Antibody variants against a DUF6398 domain-containing protein

Target sequence: MRDKVLIKEKMQKLIEMITEFCDAYLNDEYKQLCEKLIKKMSRKKNVPFLSGRMEIWAAAIIHTIGIINFLFDKSFKPYISAGDISNYFGTSKSTVSQKSRVIRDMFKLGYWDKEFSTADVKKSDPFPEYKIFF

Starting Fv, numbered sequentially along each chain: VH: QVQLQQPGAELVRPGASVKLSCKASGYTFTFRSINWFKQRPDQGLEWIGRIMAATGNTHYNQKFKDKAILTVDRSSSTAYMQLSSLTSEDSAVYYCTRPPTGSNRGGALAYWGQGTSVTVSS VL: DVVMTQTPLSLPVSLGDQASISCRSSQTHLPGNDNTLLHWYLQKPGQSPKLLIYKVSNRYSGVPDRFSGSGSGTDFTLKISRVEAEDLGVYFCSQLGPTFTTFGGGTKLEIK

Here is the predicted structure of the unmutated complex.
């Protein structure tokens, strides 16, 4: 089967779309985290982005990294709304949110994730390494 | 070096259509979207729309939704804008432009074509 | 529906003067904190626009240090510390949104 070639082609398209978005609206750290997530998704037995629209997957990947890192909270930097992401990629907030949940469930992702959190978010972790003196 | 090449001038009749080209070189064409602008003499720059080179997806200024169609040909690294039902109001210089390569540039438009001067005359 | 309002429309100067151009955004809830996706361009007569300042205050490659940008929220300023003949032309501010790009109406910097 030629799935390896197709996976690489789809990964490259996702990286290109996400790179332009991150270069304009976010930063290198978000770009690197999104790329890391794409690579992790590509290693699944059933690679999720082999089907469906690449725009929806790109938006969902950014949304996933965004949720983990408080992107949608104005008190954090950077900030962009979920609607801005969906509008940029020509889809709906609900479509992006649903796909993002699939990704988060797939890898058990949540706040303070050691692999997908930015440096600023890691600093704000209330329990980065809890030590009991008792 | 990044270049966006546009023909210098187009003379067209009212009611006709024209297809303006923007040939990109010096970079991987699918890495950046192409934006199109209209500029009439002594007026500002009007954003017409943007096309993602990787996918062909577009965003249009509502003012131009029925006037302009943006396309790309990835094999030739060329973006196109077709303007239809031309009137004297469409006489302008039309630019293609793209953001710089690299991070943290805010989508600023660093690379501009020379512009195509479209003249609509009877 | 973001509108960028530039003042003044025309700014006559003598060579060597300081110049200051203002740009106001109509929207208070733009992408990024404090509308940081605001850029400045110079269009010299007969030429395409050229990027001067990106993200409020960052000079693009090759732009002389006499150009500086500042501002936050909805109010932004471009300053030229000592105007030279090659600085003459029309200055535009612009703001990037996810589905649009908006330019101000321009400010013409010209000799008195």
């Amino acid at each position: 089967m030629r799935d390896k070639v197709l996976i690489k082609e789809k990964m490259q398209k996702l990286i290109e779309m996400i790179t332009e978005f991150c270069d304009a609206y976010l930063n290198d750290e978000y770009k690197q985290l999104c790329e890391k997530l794409i690579k992790k998704m590509s290693r699944k037995k059933n690679v999720p982005f082999l089907s469906g629209r690449m725009e929806i997957w790109a938006a969902a990947i950014i949304h996933t990294i965004g949720i983990i890192n408080f992107l949608f909270d104005k008190s954090f930097k950077p900030y962009i709304s979920a609607g801005d992401i969906s509008n940029y990629f020509g889809t709906s907030k609900s479509t992006v949110s649903q796909k993002s949940r699939v990704i988060r469930d797939m890898f058990k992702l949540g706040y303070w994730d050691k692999e997908f959190s930015t440096a600023d978010v890691k600093k704000s972790d209330p329990f980065p390494e809890y030590k009991i003196f008792f | 070096q990044v270049q966006l090449q546009q023909p210098g001038a187009e003379l067209v009749r009212p009611g006709a259509s024209v297809k303006l080209s923007c040939k990109a070189s010096g970079y991987t064409f699918t890495f950046r979207s192409i934006n199109w602008f209209k500029q009439r003499p002594d007026q500002g720059l009007e954003w017409i729309g943007r096309i993602m080179a990787a996918t062909g997806n577009t965003h249009y200024n509502q003012k131009f939704k029925d006037k302009a169609i943006l396309t790309v040909d990835r094999s030739s690294s060329t973006a196109y804008m077709q303007l239809s039902s031309l009137t004297s109001e469409d006489s302008a210089v039309y630019y293609c432009t793209r953001p710089p390569t690299g991070s943290n540039r805010g989508g600023a438009l660093a690379y501009w074509g020379q512009g195509t001067s479209v003249t609509v005359s009877s | 529906d973001v509108v960028m309002t530039q003042t003044p429309l025309s700014l006559p100067v003598s060579l060597g003067d300081q110049a200051s151009i203002s740009c106001r955004s109509s929207q208070t809830h733009l992408p990024g904190n404090d509308n940081t996706l605001l850029h400045w361009y110079l269009q010299k007569p007969g030429q395409s626009p050229k990027l001067l300042i990106y993200k409020v205050s960052n000079r693009y490659s090759g732009v002389p240090d006499r150009f500086s940008g500042s501002g936050s929220g909805t109010d932004f300023t471009l300053k030229i510390s000592r105007v030279e003949a090659e600085d003459l032309g029309v200055y535009f501010c612009s703001q990037l949104g996810p589905t649009f790009t908006t330019f101000g109406g321009g400010t013409k910097l010209e000799i008195k």

All structures and binding effects here are model predictions, and experiments might show something different.

Variant 1. Light P31Y/N33E/P98I changed two light loops. In CDR-L1, P31 had grazed target D84 and N33 had grazed target K77 and Y79, while P98 in CDR-L3 had rested on target D84 and Y88. The variant outperformed the starting Fv in silico and became the working design. Light I98 kept the proline's partners and added target Y25 and N87, and light Y31 lay against target Y25 and I80. Light E33 found no steady partner, though neighboring D34 now met target K77. Larger side chains probably buried more surface around target Y25, but the mutations shared the credit.

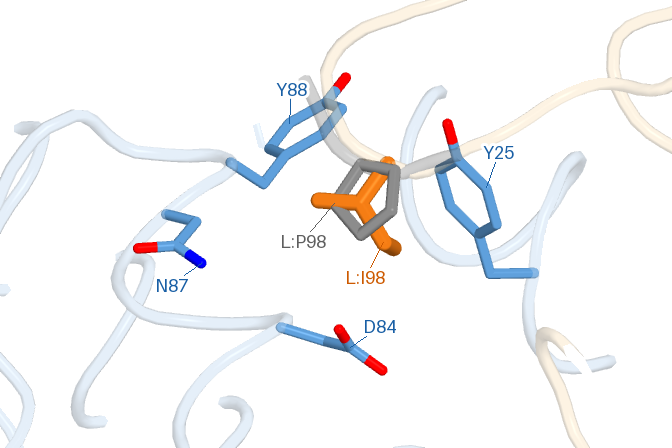
Light P98I beside target Y25, D84, N87 and Y88, with the old side chain gray, the new one orange and target residues blue. Here and below, any dashes link polar atoms that lie close in one sampled model; only those that persist from model to model count as bonds in the text.

Variant 2. Heavy F31S with light Y31P/I98P removed a CDR-H1 ring that had leaned on target E16 and T19, and restored the prolines where light Y31 and I98 had covered the patch around target Y25. This was a much poorer predicted binder. Heavy S31 and light P98 only skimmed the target, and light P31 reached target Y25 and D84 but not I80. Shrinking three side chains at once plausibly gave up too much buried surface.

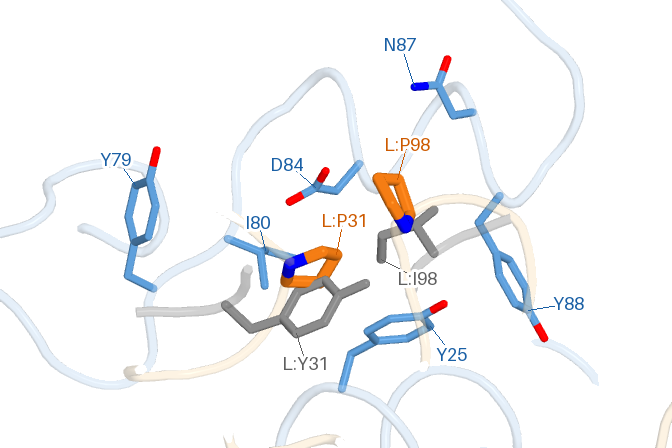
Light I98P and Y31P with target Y25, Y79, I80, D84, N87 and Y88.

Variant 3. Heavy G102V and light N35D replaced a CDR-H3 glycine that had brushed target D23 and a CDR-L1 asparagine that had hydrogen-bonded to the backbone of target Y25. Predicted binding was essentially unchanged, and the working design stayed. The valine remained at the margin, and the aspartate held no steady contact. The lost hydrogen bond seemed dispensable, unless small shifts around CDR-H2 had offset it.

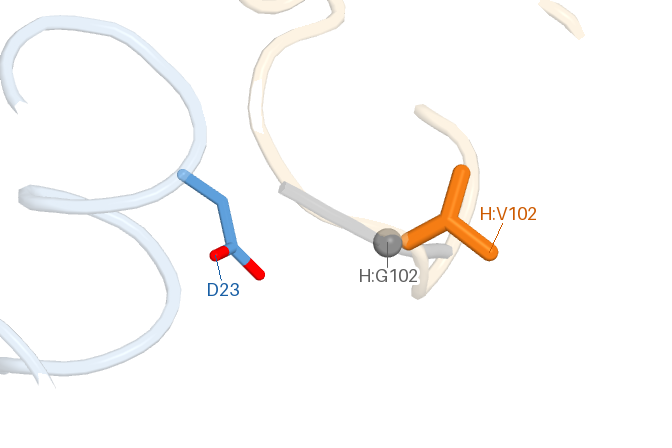
Heavy G102V near target D23.

Variant 4. Heavy R32S/G106S was combined with light G97I. Heavy R32 in CDR-H1 had lain along target E20 and D23, forming a salt bridge with D23. Heavy G106 in CDR-H3 had sat lightly against target D23 and A24, and the backbone of light G97 in CDR-L3 had hydrogen-bonded to target Y25. The calculation strongly disfavored the variant. It could not be placed reliably on the target, so no new contacts could be read. Losing a positive charge opposite an acidic helix was one likely cause, and crowding at either glycine was another.

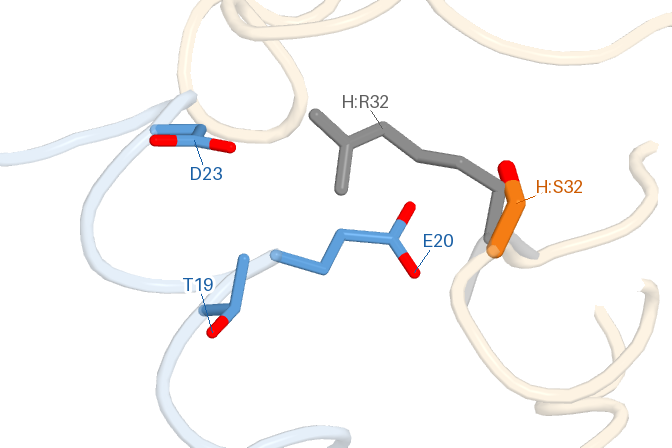
Heavy R32S with target T19, E20 and D23, the variant laid onto the earlier design's pose.

Variant 5. Heavy F31Y/G106K/G107Y added a hydroxyl to the ring lying on target E16 and T19 and enlarged two CDR-H3 glycines, G106 near target D23 and A24 and G107 near A24. The mutations were predicted to diminish binding sharply. Heavy Y31 kept only target E16, heavy K106 hydrogen-bonded to the backbone of target L26, and heavy Y107 covered target E20 and A24, with a hydrogen bond to E20. These gains did not explain the result. The loop may have needed the flexibility or small size of its glycines.

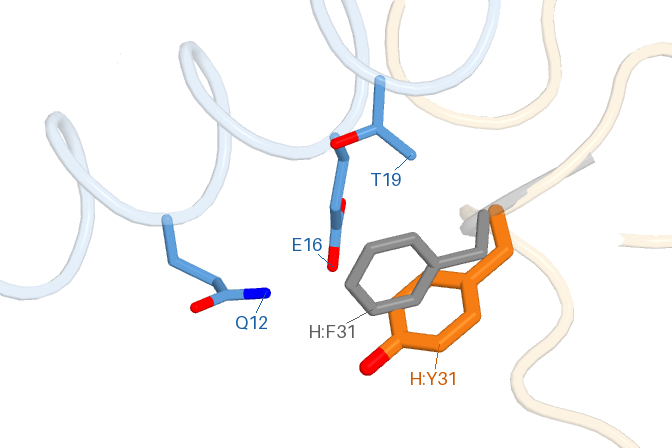
Heavy F31Y beside target Q12, E16 and T19.

Variant 6. Heavy A54V and light T36I enlarged a CDR-H2 alanine that had just reached target K13 and E16 and replaced a CDR-L1 threonine with no steady target contact. The pair was predicted to boost binding, and both mutations entered the working design. Heavy V54 settled against target K13, E16 and M17, whereas light I36 stayed off the target. Valine's branched side chain suited the methionine and the aliphatic stems of its charged neighbors. That made it the likelier contributor, although an indirect effect of light I36 was not excluded.

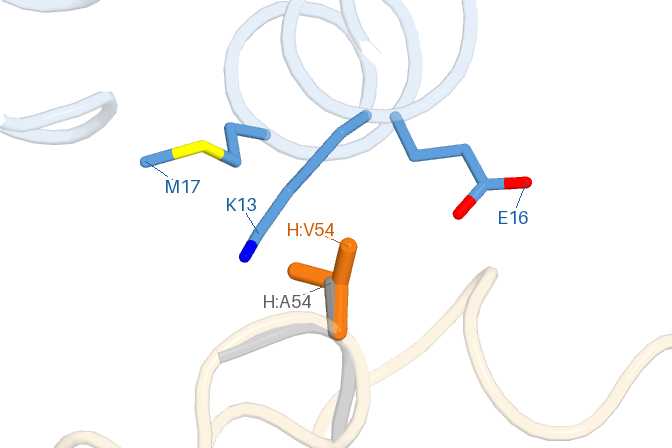
Heavy A54V with target K13, E16 and M17.

Variant 7. Heavy G102K with light D34W revisited the glycine near target D23 and replaced a CDR-L1 aspartate that had formed a salt bridge with target K77. The calculation showed no clear preference, so neither was kept. The lysine made only glancing contact with target D23, despite its opposite charge. The tryptophan lay on target K77 and P78, while light Y31 slipped off target Y25. New nonpolar contact may have roughly balanced what was lost.

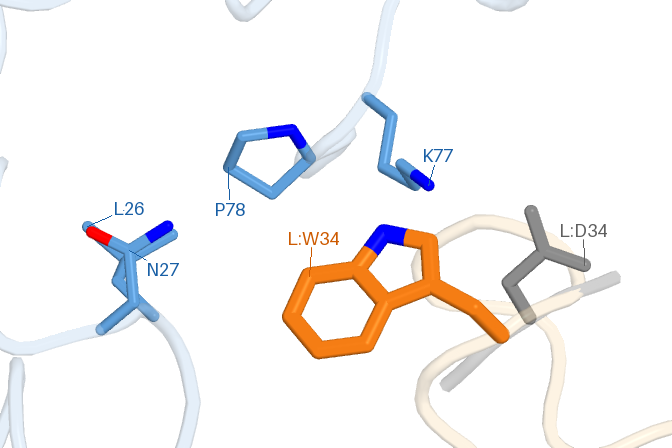
Light D34W near target L26, N27, K77 and P78.

Variant 8. Heavy S33R/R50K/M52L changed CDR-H1 and CDR-H2. S33 had hydrogen-bonded to target E20 through both backbone and side chain, R50 had hydrogen-bonded to target Y25, and M52 had rested on target Y88. The variant underperformed badly in silico. Heavy R33 formed a salt bridge with target E20 and a hydrogen bond to target Y88, but heavy K50 had no steady partner and L52 left Y88. Heavy R32 and H59 also lost packing against target D23 and Y88, respectively. The long arginine may have disturbed a close fit, though the other mutations could have been equally responsible.

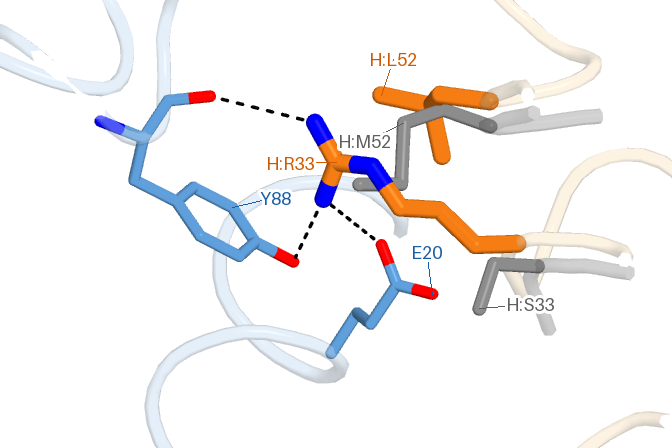
Heavy S33R and M52L with target E20 and Y88.

Variant 9. Heavy S33H and light L96I again replaced the serine bonded to target E20, along with a CDR-L3 leucine that had pressed against target Y25. A far poorer predicted binder resulted. The histidine preserved the bonding to target E20 and reached target Y88, but the isoleucine largely withdrew from target Y25, which also lost its contacts with heavy R50 and light Y31. As in variant 8, bulk at heavy 33 coincided with looser neighboring contacts, suggesting limited room. Isoleucine's branching near the backbone may also have fitted Y25 less well.

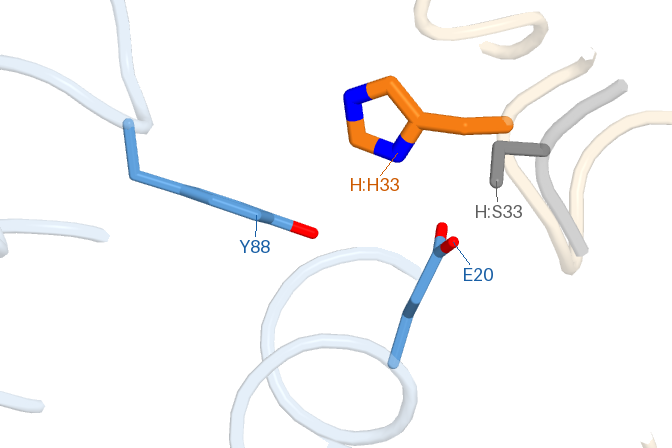
Heavy S33H beside target E20 and Y88.

Variant 10. Heavy F31S/N57Q/R105Y touched all three heavy loops. F31 had leaned on target T19, N57 in CDR-H2 had hydrogen-bonded to target E55, and R105 in CDR-H3 had shared a backbone hydrogen bond with target D23. The variant performed about as well as the working design in silico and was not adopted. Heavy S31 and Y105 made only faint contact, while Q57 switched to the backbone of target Y88 and the side chain of target F89. Heavy F31 thus appeared replaceable here, pointing toward the light mutations as the larger problem in variant 2.

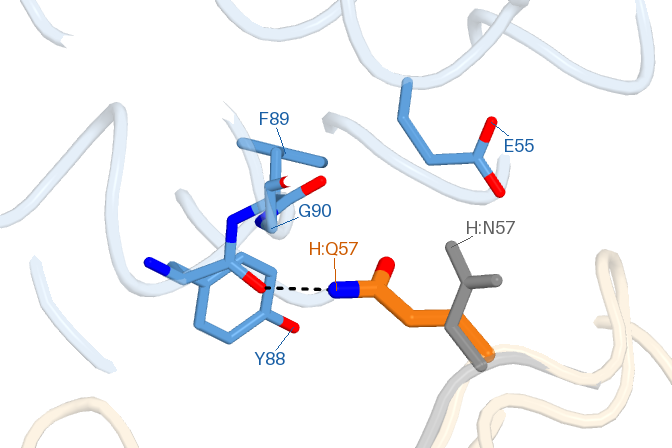
Heavy N57Q with target E55, Y88, F89 and G90.

Variant 11. Heavy P99V with light Y31W replaced a CDR-H3 proline that had grazed target E20 and the tyrosine lying on target Y25. The pair was heavily disfavored by the calculation. The valine stayed peripheral, and the tryptophan spread across target Y25, I80 and D84. Meanwhile heavy R32 lost its packing against target D23, and heavy R50 and H59 lost hydrogen bonds to target Y25 and Y88. The larger ring may have shifted the fit, or the proline may have been needed to shape its loop.

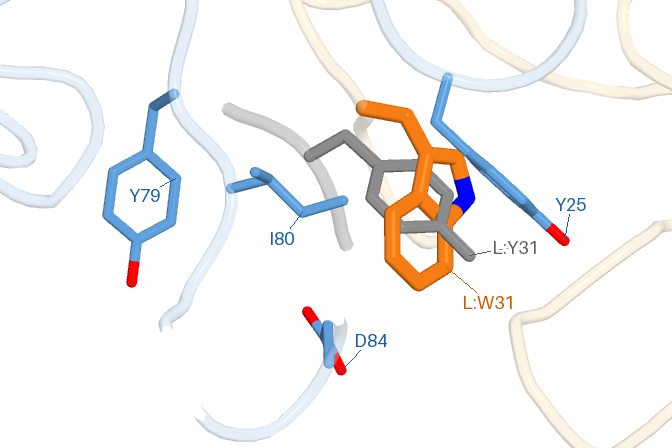
Light Y31W near target Y25, Y79, I80 and D84.

Variant 12. Heavy G106A and light I98Y added a methyl group to the glycine near target D23 and A24 and put a ring where isoleucine had spanned target Y25, D84, N87 and Y88. Together they were predicted to diminish binding greatly. The alanine gained nothing. The tyrosine contacted target Y25 and D84 but gave up N87 and Y88, suggesting that a flat ring fitted worse than a branched aliphatic chain. However, every variant that replaced heavy G106 had fared badly, so the alanine was also suspect.

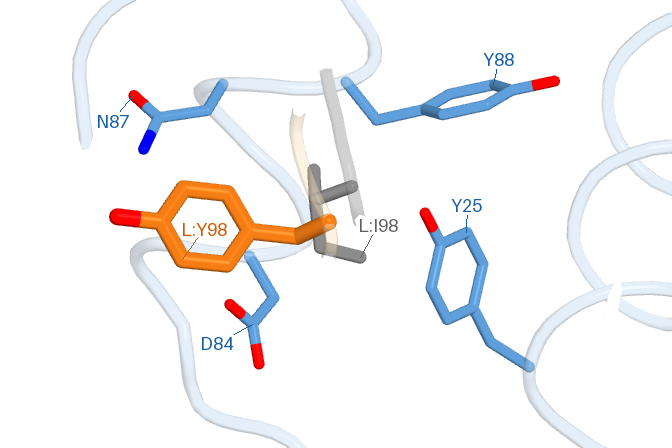
Light I98Y with target Y25, D84, N87 and Y88.

Variant 13. Heavy R105K with light G32L altered the residue whose backbone had bonded to target D23 and a CDR-L1 glycine that had skirted target Y79. Predicted binding hardly moved, and the working design was retained. The leucine rested on target Y79, while the lysine only brushed target D23. Together with variant 10, this suggested that heavy 105 was tolerant, and extra contact with this target loop brought no evident gain.

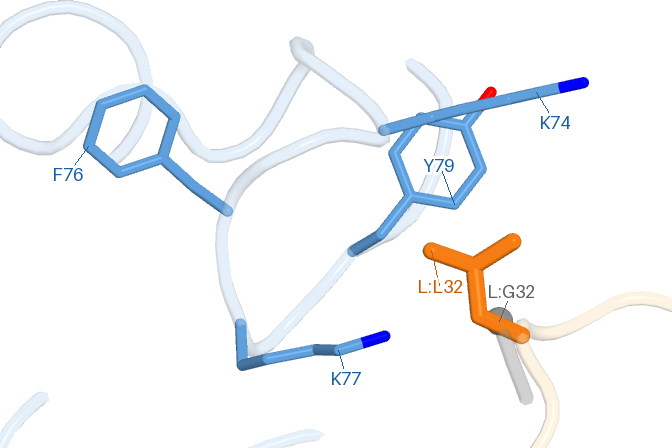
Light G32L beside target K74, F76, K77 and Y79.

Variant 14. Heavy F31S/V54A with light I98P trimmed the ring on target T19, the valine on target K13, E16 and M17, and the isoleucine spanning target Y25, D84, N87 and Y88. The variant underperformed in silico and was set aside. Heavy S31 and A54 made only slight contact, and light P98 kept its hold on target Y25, D84 and Y88 but missed N87. Since heavy F31S had been tolerated in variant 10, the two reversions were the more probable cause.

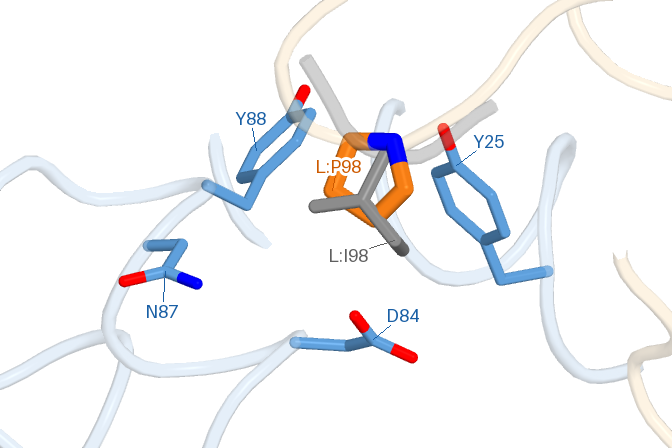
Light I98P with target Y25, D84, N87 and Y88.

The best design overall was variant 6, carrying heavy A54V and light P31Y/N33E/T36I/P98I. It was a far better predicted binder than the starting Fv, and its interface was modelled with confidence.

Final sequence: VH: QVQLQQPGAELVRPGASVKLSCKASGYTFTFRSINWFKQRPDQGLEWIGRIMAVTGNTHYNQKFKDKAILTVDRSSSTAYMQLSSLTSEDSAVYYCTRPPTGSNRGGALAYWGQGTSVTVSS VL: DVVMTQTPLSLPVSLGDQASISCRSSQTHLYGEDNILLHWYLQKPGQSPKLLIYKVSNRYSGVPDRFSGSGSGTDFTLKISRVEAEDLGVYFCSQLGITFTTFGGGTKLEIK

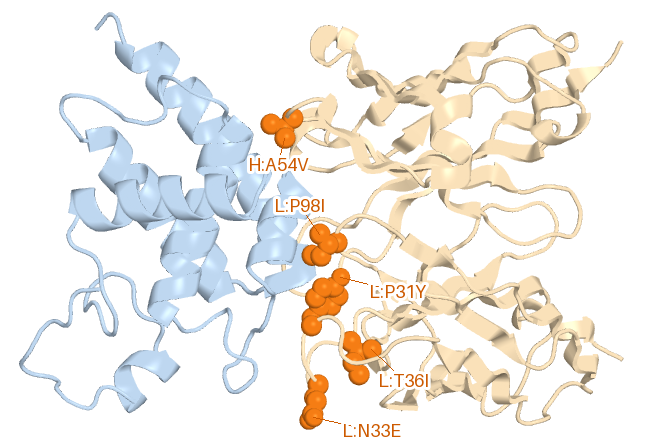
The whole final complex, with the target pale blue, the binder pale orange and side chains that differ from the start as orange spheres.

The predictions favored moderately sized nonpolar side chains against the target's helices: valine at heavy 54 for target K13, E16 and M17, and isoleucine at light 98 for target Y25, D84, N87 and Y88. They also favored keeping target Y25 enclosed by light Y31, L37, L96 and the backbone of G97, with heavy M52 and H59 against target Y88. Along the target's acidic face, the preferred partners were a small hydrogen-bonding serine at heavy 33 for E20 and a positively charged arginine at heavy 32 for D23.

Heavy 31, 57, 102 and 105 and light 32, 34 and 35 accepted some changes without predicted gain. The calculations argued against bulk at heavy 33, tryptophan at light 31, tyrosine at light 98, restoring the light-chain prolines, and replacing heavy P99, G106 or G107, although each was tested only alongside other mutations. Added contacts often came with poorer predicted binding, so the favored approach was to fill small gaps while preserving the fit around target E20, D23, Y25 and Y88.